Designing a minibinder for an Apea-like HEPN domain

A phenylalanine at the end of a helix, just before a glycine-rich loop, marks this site on an Apea-like HEPN domain-containing protein from Pseudomonas. All structures here are modeled, and the effects on binding are estimates that no experiment has tested.

Target sequence: MPQRDIEPLDLLAFEFFREFARCEYCLKISGFLTGSPRAPKANWTTFAQSIEQLFNEPGEQLADAIGYYLEHPPKKQIVGEEGLTWEQELPNHANVADLVLKLVCRVRNNLFHGGKFNGHWFEPQRSDDLLRAGLIILRSAISASPQVSQAYAGRAE

Starting binder, 92 residues: QDDDDDDDDELFDALFELFDIPPSPEAERYFLLLFIAMRNGGDHDEIEFAFEKLMEELEKQAKENNDEDQYSPIKIIFKKFYKAIQDEIKNQ

A model of the two together, with the target as the first chain:
């Protein structure tokens, strides 16, 4: 392996990646499914509905994280007529919990789309803020669902 | 489907399936190195090395636990990941 310095932001991104993957798996085994039998996907919209009250009446830490995502929403890389570009429009959503969780999914998707910048962090402070707020959102959402938090705890062993 | 369904990258799908297998400390280390190599746009040799070491540790873990059910998913993940790397090489 080439010798590279591991940056604190790399460790934070890895923590987010693993937490997101664990949450996504737990949604699927808890019955929050969409897609097809051949390609099942986590259904973040039905999950958001199940924990919507948390997002309507958040504690201070979660409220700050939600606020950051709504004020500084992650962009989506798309293919336009002239090649790759960035979409700033918000995803379709049923409620604020759905919107915010879809923005967290967008952060996960951008982890490897942004890696095509030759591995350099492009806005390190913004990335740090999005990752930290995203972890708060994910952990709060998981804790609010008895089914998903039970699956999450069982996977720890 | 939602407009957030457009991320069909088989490489990401394969990585997410790895989480279904609880890693040993050494497997966790190679998982981190794999993640960093992929983030940095690393050369395919770096990615392939970290992936192969991760698979070796997961296979060792499955054999030590006499858990052939874990071993079969590991083979499927390996095939998906290897195909995704070969496809990326063709695009360069």
């Amino acid at each position: 392996m080439p010798q590279r310095d591991i940056e604190p932001l790399d460790l934070l991104a890895f923590e987010f990646f693993r937490e997101f993957a664990r949450c996504e798996y737990c949604l699927k085994i808890s019955g929050f499914l969409t897609g097809s039998p051949r390609a099942p996907k986590a259904n973040w919209t039905t999950f958001a509905q199940s924990i919507e009250q948390l997002f309507n009446e958040p504690g201070e830490q979660l409220a700050d994280a939600i606020g950051y995502y709504l004020e500084h929403p992650p962009k989506k890389q798309i293919v336009g007529e002239e090649g790759l570009t960035w979409e700033q429009e918000l995803p379709n959503h049923a409620n604020v919990a759905d919107l915010v969780l879809k923005l967290v999914c967008r952060v996960r998707n951008n982890l490897f789309h942004g890696g095509k910048f030759n591995g350099h962090w492009f806005e390190p402070q913004r990335s740090d803020d999005l990752l930290r707020a995203g972890l708060i959102i994910l952990r709060s959402a998981i804790s609010a669902s008895p089914q998903v938090s039970q699956a999450y705890a069982g996977r720890a062993e | 489907q939602d407009d957030d369904d457009d991320d069909d990258d088989e490489l990401f799908d394969a990585l997410f399936e790895l989480f279904d297998i609880p890693p040993s400390p050494e497997a966790e280390r190679y998982f981190l190195l794999l993640f960093i190599a992929m983030r940095n746009g690393g050369d395919h040799d770096e990615i392939e090395f970290a992936f192969e070491k991760l698979m070796e540790e997961l296979e060792k873990q499955a054999k030590e636990n006499n858990d052939e059910d874990q071993y079969s998913p590991i083979k499927i993940i390996f095939k998906k990941f290897y195909k995704a790397i070969q496809d990326e090489i063709k695009n360069q």

That phenylalanine is the target's Phe112. The starting binder lays two helices against it and a neighboring target helix bearing Phe14, Phe17 and Arg18. Each variant edits the running best, which changes only when predicted affinity rises.

1. What comes of changing the binder's leucine 18 to tryptophan? Predicted affinity holds steady. Neither side chain makes lasting contact with the target from this spot in the first helix, so the larger ring apparently has nothing to engage. The starting design remains the running best.

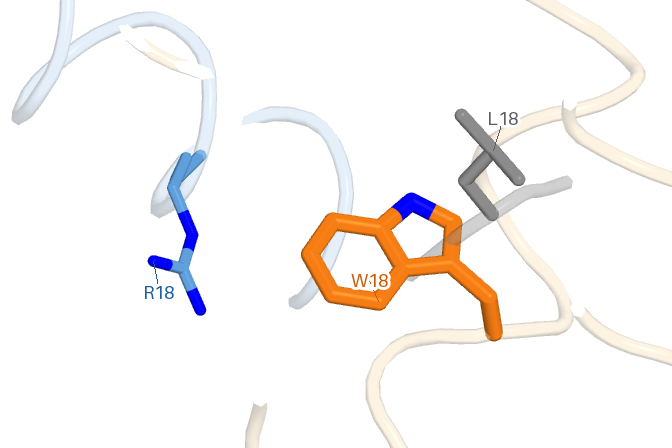
Leucine 18 to tryptophan near the target's Arg18, with the old side chain gray, the new one orange and target residues blue. Dashes in these pictures mark polar contacts in a single prediction; only those that persist from model to model count as bonds in the text.

2. How does the binder fare with phenylalanine 16 to glutamine and asparagine 40 to histidine? The pair is predicted to strengthen binding and joins the running best. In the first helix, Phe16 only grazed the target's Ala21 and Glu24. Gln16 rests against both and Tyr25, hydrogen bonding to Glu24 and Lys28. An amide both donates and accepts hydrogen bonds, which may suit these opposite charges. In the second helix, His40 trades contact with the target's Gly119 for packing against Trp121 and a hydrogen bond to Asp10. Either edit could be responsible.

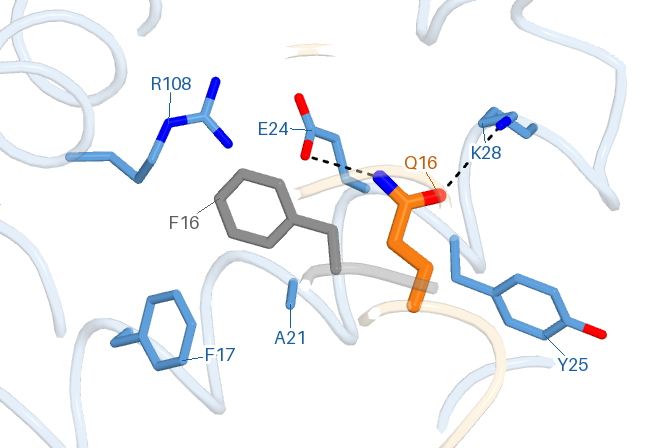
Phenylalanine 16 to glutamine, with the target's Ala21, Glu24, Tyr25 and Lys28.

3. What about glutamine 16 to phenylalanine together with leucine 33 to methionine? Predicted affinity falls, and both edits are dropped. The ring touches only the target's Glu24 and cannot form glutamine's hydrogen bonds. Met33, in the second helix, leaves the target's Ile6 for Met1 and Pro2, and the binder shifts. This fits a preference for glutamine at 16, though methionine may share the blame.

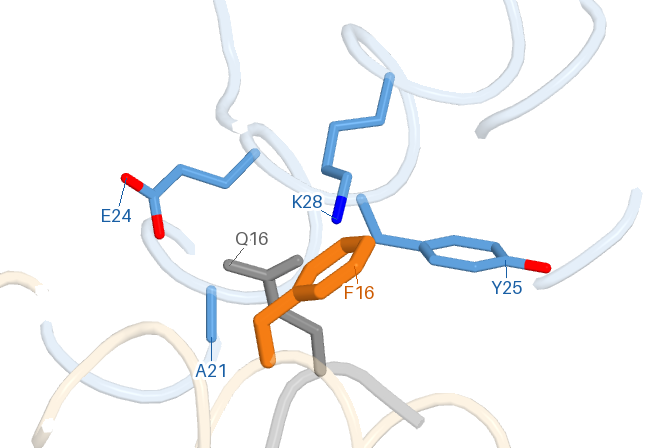
Glutamine 16 to phenylalanine, with the target's Ala21, Glu24, Tyr25 and Lys28.

4. Does it matter if the binder's opening loop takes aspartate 2 to glutamine and aspartate 3 to glutamate? Predicted affinity is about the same, so neither is kept. Neither aspartate had a stable target contact, nor does Gln2. Glu3 reaches the target's Pro91 and forms a salt bridge with Arg106, but an exposed charge pair on a loop may be worth little.

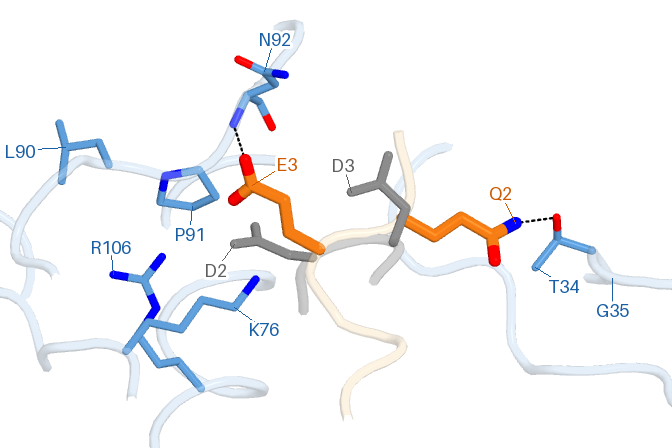
Aspartate 2 to glutamine and aspartate 3 to glutamate, with the target's Lys76, Pro91 and Arg106.

5. In the second helix, what follows from arginine 39 to histidine and histidine 40 to tyrosine? Together they are predicted to weaken binding and are set aside. His39 preserves arginine's hydrogen bond to the target's Leu111 backbone and its contact with Trp121, but packs against Gly115 instead of Leu111. Tyr40 still hydrogen bonds to the target's Asp10, while leaving Trp121 for Arg4 and Gly119. The binder moves, so the new shapes may fit less well even with both hydrogen bonds intact.

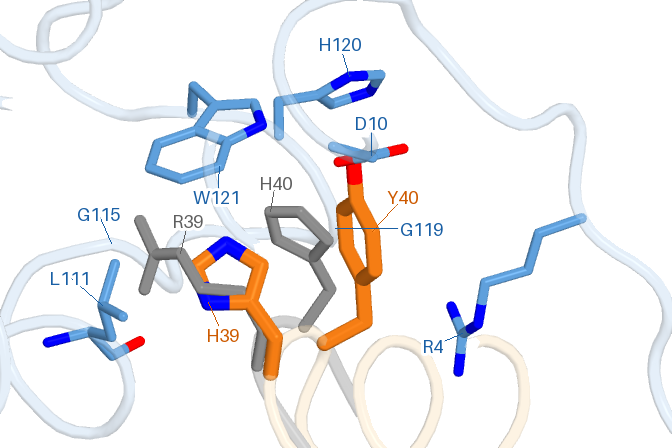
Arginine 39 to histidine and histidine 40 to tyrosine, with the target's Asp10, Leu111 and Trp121.

6. What happens with aspartate 20 to valine and phenylalanine 35 to glutamate? Predicted affinity falls sharply, and the model can no longer place the binder reliably. In the running best, which stands, Asp20 hydrogen bonds from the first helix to the target's Tyr25, while Phe35 in the second lies against Ala13, Phe14, Phe17 and Phe112. Putting a charge in that oily patch is a likely cause, although valine also gives up a polar side chain.

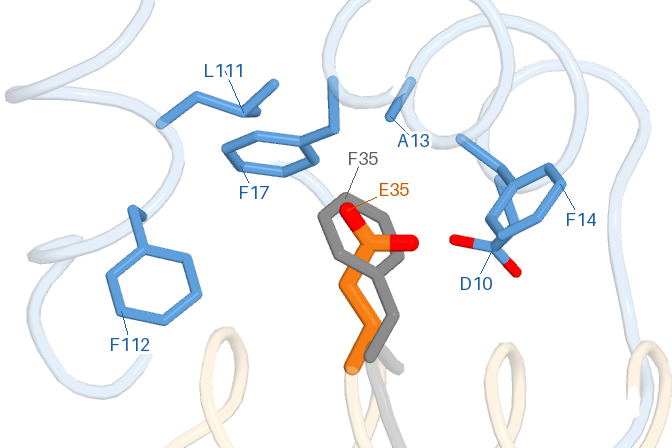
Phenylalanine 35 to glutamate, with the target's Ala13, Phe14, Phe17 and Phe112.

7. Does glutamate 46 to aspartate, in the third helix, make a difference? Predicted affinity is essentially unchanged, and glutamate stays. The shorter acid loses the target's Met1 but still touches Pro2, suggesting that reach matters little here.

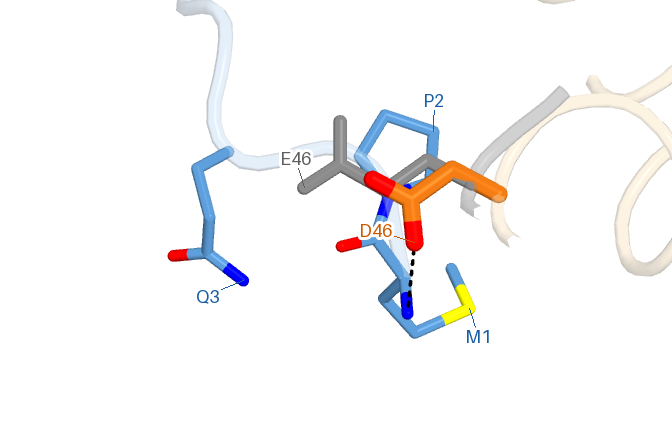
Glutamate 46 to aspartate, with the target's Met1, Pro2 and Gln3.

8. How about aspartate 6 to glutamate and phenylalanine 49 to tryptophan? They leave predicted affinity level and are not adopted. In the opening loop, a salt bridge to the target's Arg108 gives way to a glancing contact with Asn109. In the third helix, the larger ring meets the target's Met1 instead of Pro2. The binder shifts, so these contacts seem adaptable, unless opposing effects cancel.

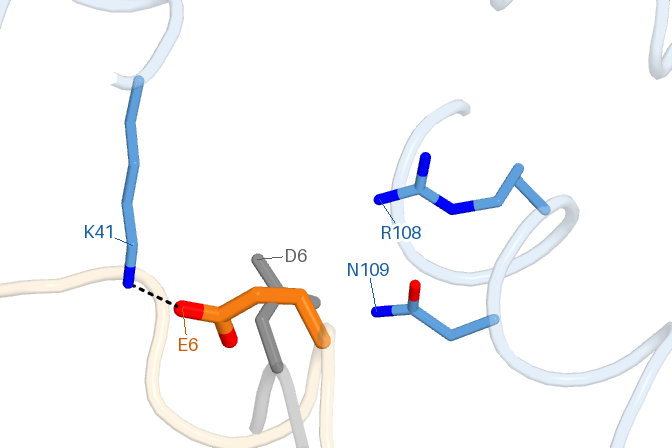
Aspartate 6 to glutamate, with the target's Lys41, Arg108 and Asn109.

9. What does phenylalanine 19 to leucine do in the first helix? It is predicted to weaken binding, so phenylalanine stays. The ring lay against the target's Arg18 and Arg22. Leucine keeps Arg18, trades Arg22 for Ala21 and adds a backbone hydrogen bond to Arg155. A broad aromatic face probably suits these arginine surroundings better than a branched chain.

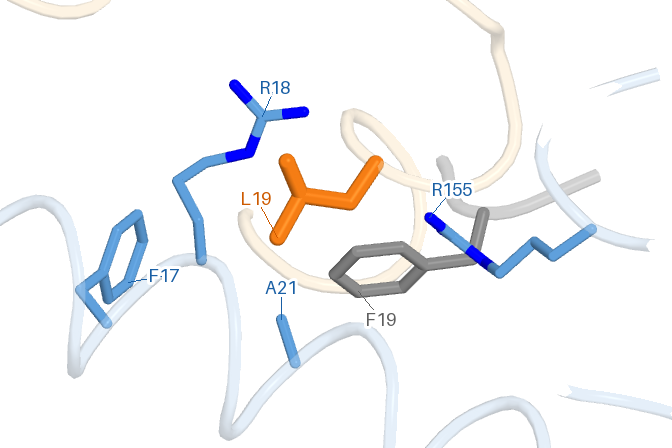
Phenylalanine 19 to leucine, with the old binder overlaid on the new pose near the target's Arg18, Ala21 and Arg155.

10. Next door, what is the effect of aspartate 20 to asparagine? Predicted affinity rises, making this the running best. Aspartate hydrogen bonded to the target's Tyr25. Asparagine retains that bond, packs against Tyr25 and Arg155, and hydrogen bonds to Arg155 through both side chain and backbone. A neutral amide may tuck in more easily than an acid, which is costly to pull from water. The binder also resettles, bringing its Leu11 onto the target's Phe112 and its Phe19 onto Phe14.

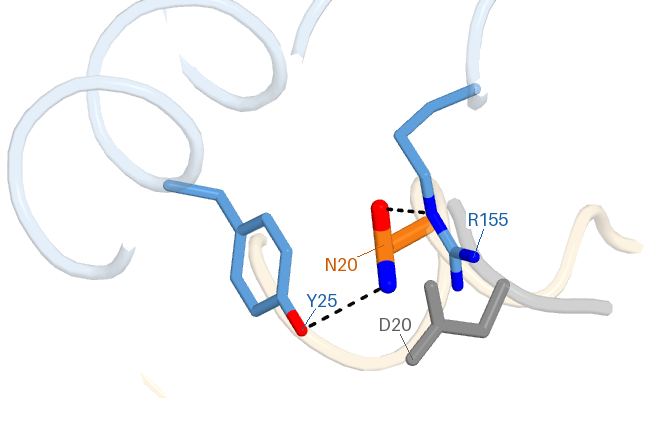
Aspartate 20 to asparagine, with the target's Tyr25 and Arg155.

11. Where do phenylalanine 35 to methionine and glutamate 46 to methionine lead? Predicted affinity falls, and both are discarded. Met35 keeps the target's Phe14 and Phe17 but loses Ala13 and Phe112, so oiliness alone may not replace the ring. Met46 exchanges a salt bridge to the target's Arg4 for packing against Pro2 and Gln3, which could also contribute.

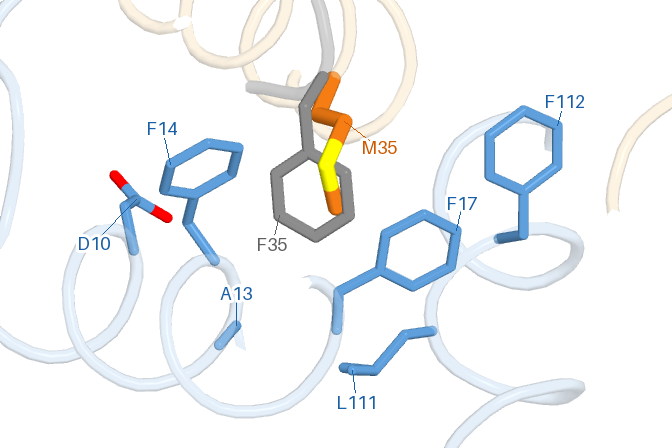
Phenylalanine 35 to methionine, with the target's Ala13, Phe14, Phe17 and Phe112.

12. What results from isoleucine 36 to valine with phenylalanine 49 to threonine? This variant is predicted to weaken binding and is passed over. Val36, in the second helix, meets the same target residues as isoleucine: Arg4, Ile6 and Asp10. Thr49 loses the ring's hold on the target's Met1 and Pro2. Both edits remove nonpolar surface, and either could loosen the fit.

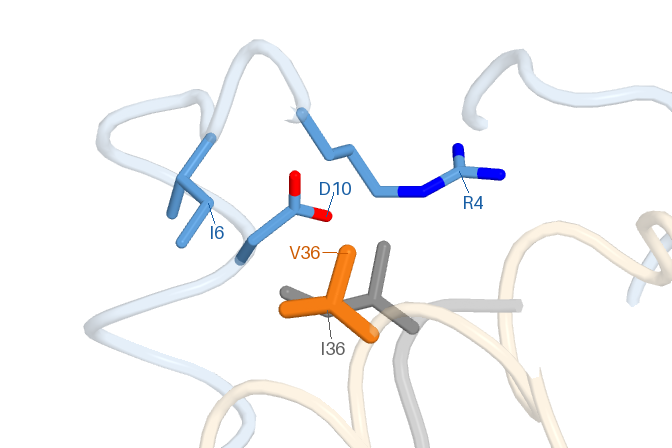
Isoleucine 36 to valine, with the target's Arg4, Ile6 and Asp10.

13. And phenylalanine 19 to alanine? Predicted affinity falls, leaving the running best in place. Packing against the target's Phe14 and Arg18 disappears, the position makes only a backbone hydrogen bond to Arg18, and the binder shifts. As with leucine, the missing ring is the likely reason.

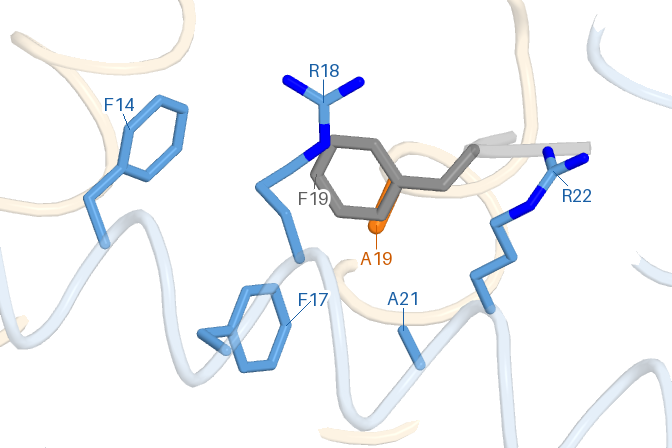
Phenylalanine 19 to alanine, with the target's Phe14, Arg18 and Arg22.

14. How does leucine 11 to isoleucine, early in the first helix, turn out? It is predicted to strengthen binding and is carried forward. Both isomers rest on the target's Phe112, so that contact alone does not explain the gain. The binder's Asp8 acquires a hydrogen bond to the target's His113, hinting that the different branching seats this helix better.

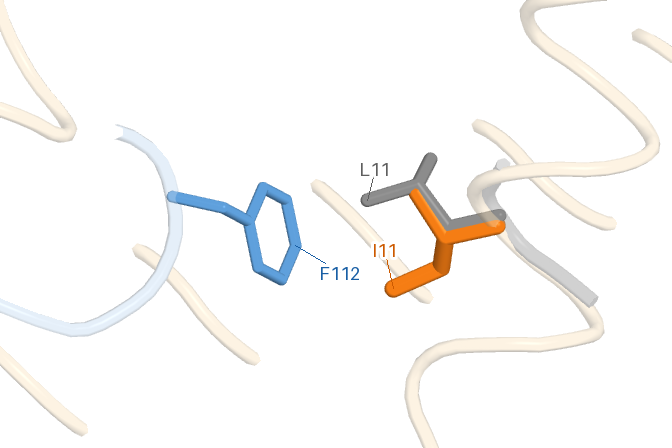
Leucine 11 to isoleucine, with the target's Phe112.

15. One position along, what does phenylalanine 12 to leucine bring? Predicted affinity falls, and the ring is retained. Both side chains touch the target's Phe17, Arg108 and Phe112, though leucine may fill the space less completely. The binder's Asp13 also loses its salt bridge to the target's Lys28.

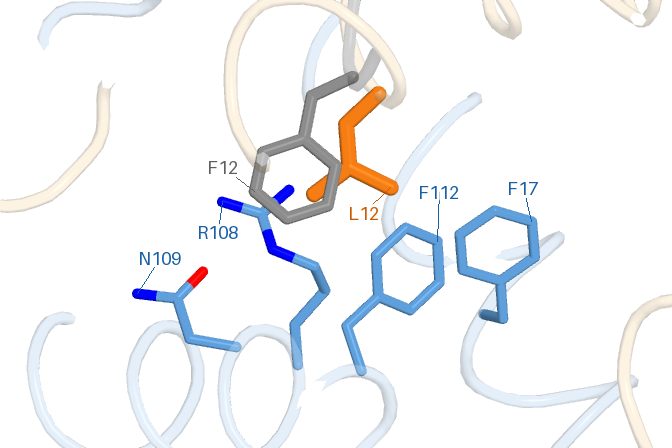
Phenylalanine 12 to leucine, with the target's Phe17, Arg108 and Phe112.

16. What of phenylalanine 19 to aspartate with alanine 37 to isoleucine? The pair is predicted to weaken binding greatly and is rejected. Asp19 leaves the target's Phe14 and Arg18 for Arg22 and a backbone hydrogen bond to Arg155, forming no salt bridge. Ile37, in the second helix, just brushes the target's Arg4, where alanine had no stable contact. Losing the ring fits the earlier results at 19, but isoleucine may add to the cost.

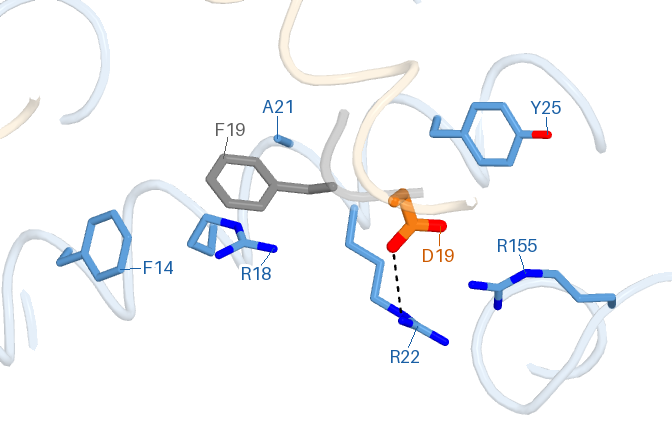
Phenylalanine 19 to aspartate, with the target's Phe14, Arg18, Arg22 and Arg155.

17. What does glutamate 28 to aspartate do in the second helix? Predicted affinity falls steeply, so glutamate stays. The salt bridge to the target's Arg18 survives, but packing against Phe14 and Arg18 vanishes, and the binder's Phe31 loses the target's Phe17. Glutamate's extra carbon appears to provide a fit that charge alone cannot.

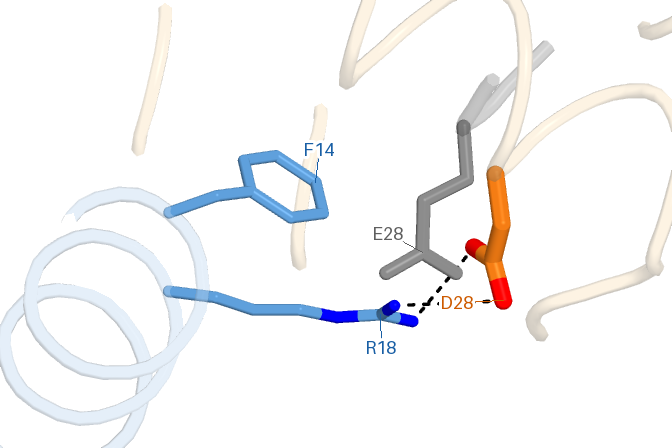
Glutamate 28 to aspartate, with the target's Phe14 and Arg18.

The best design overall is variant 14, carrying Ile11, Gln16, Asn20 and His40. Its interface is modeled with confidence, and its predicted affinity is far above that of the start.

Final binder: QDDDDDDDDEIFDALQELFNIPPSPEAERYFLLLFIAMRHGGDHDEIEFAFEKLMEELEKQAKENNDEDQYSPIKIIFKKFYKAIQDEIKNQ

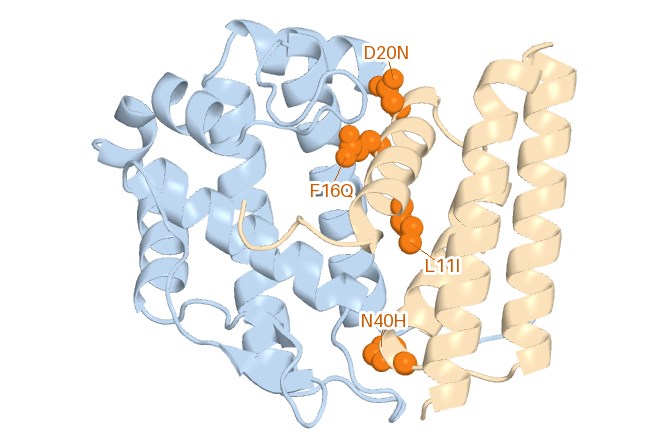
The final complex, with the target pale blue, the binder pale orange and side chains that differ from the start as orange spheres.

The predictions favor a binder that covers the target's Phe14, Phe17 and Phe112 with well-fitted nonpolar side chains: phenylalanine at binder positions 12 and 19, isoleucine at 11 and, on evidence from paired edits, phenylalanine at 35. Around that core they favor a full-length glutamate at 28 against the target's Arg18, and asparagine at 20 against Tyr25 and Arg155. Support for the binder's Gln16, Arg39, His40, Ile36 and Phe49 comes only from paired edits. The predictions argue against shrinking the core rings, replacing them with acids or shortening Glu28, and show little return from reworking the binder's opening loop.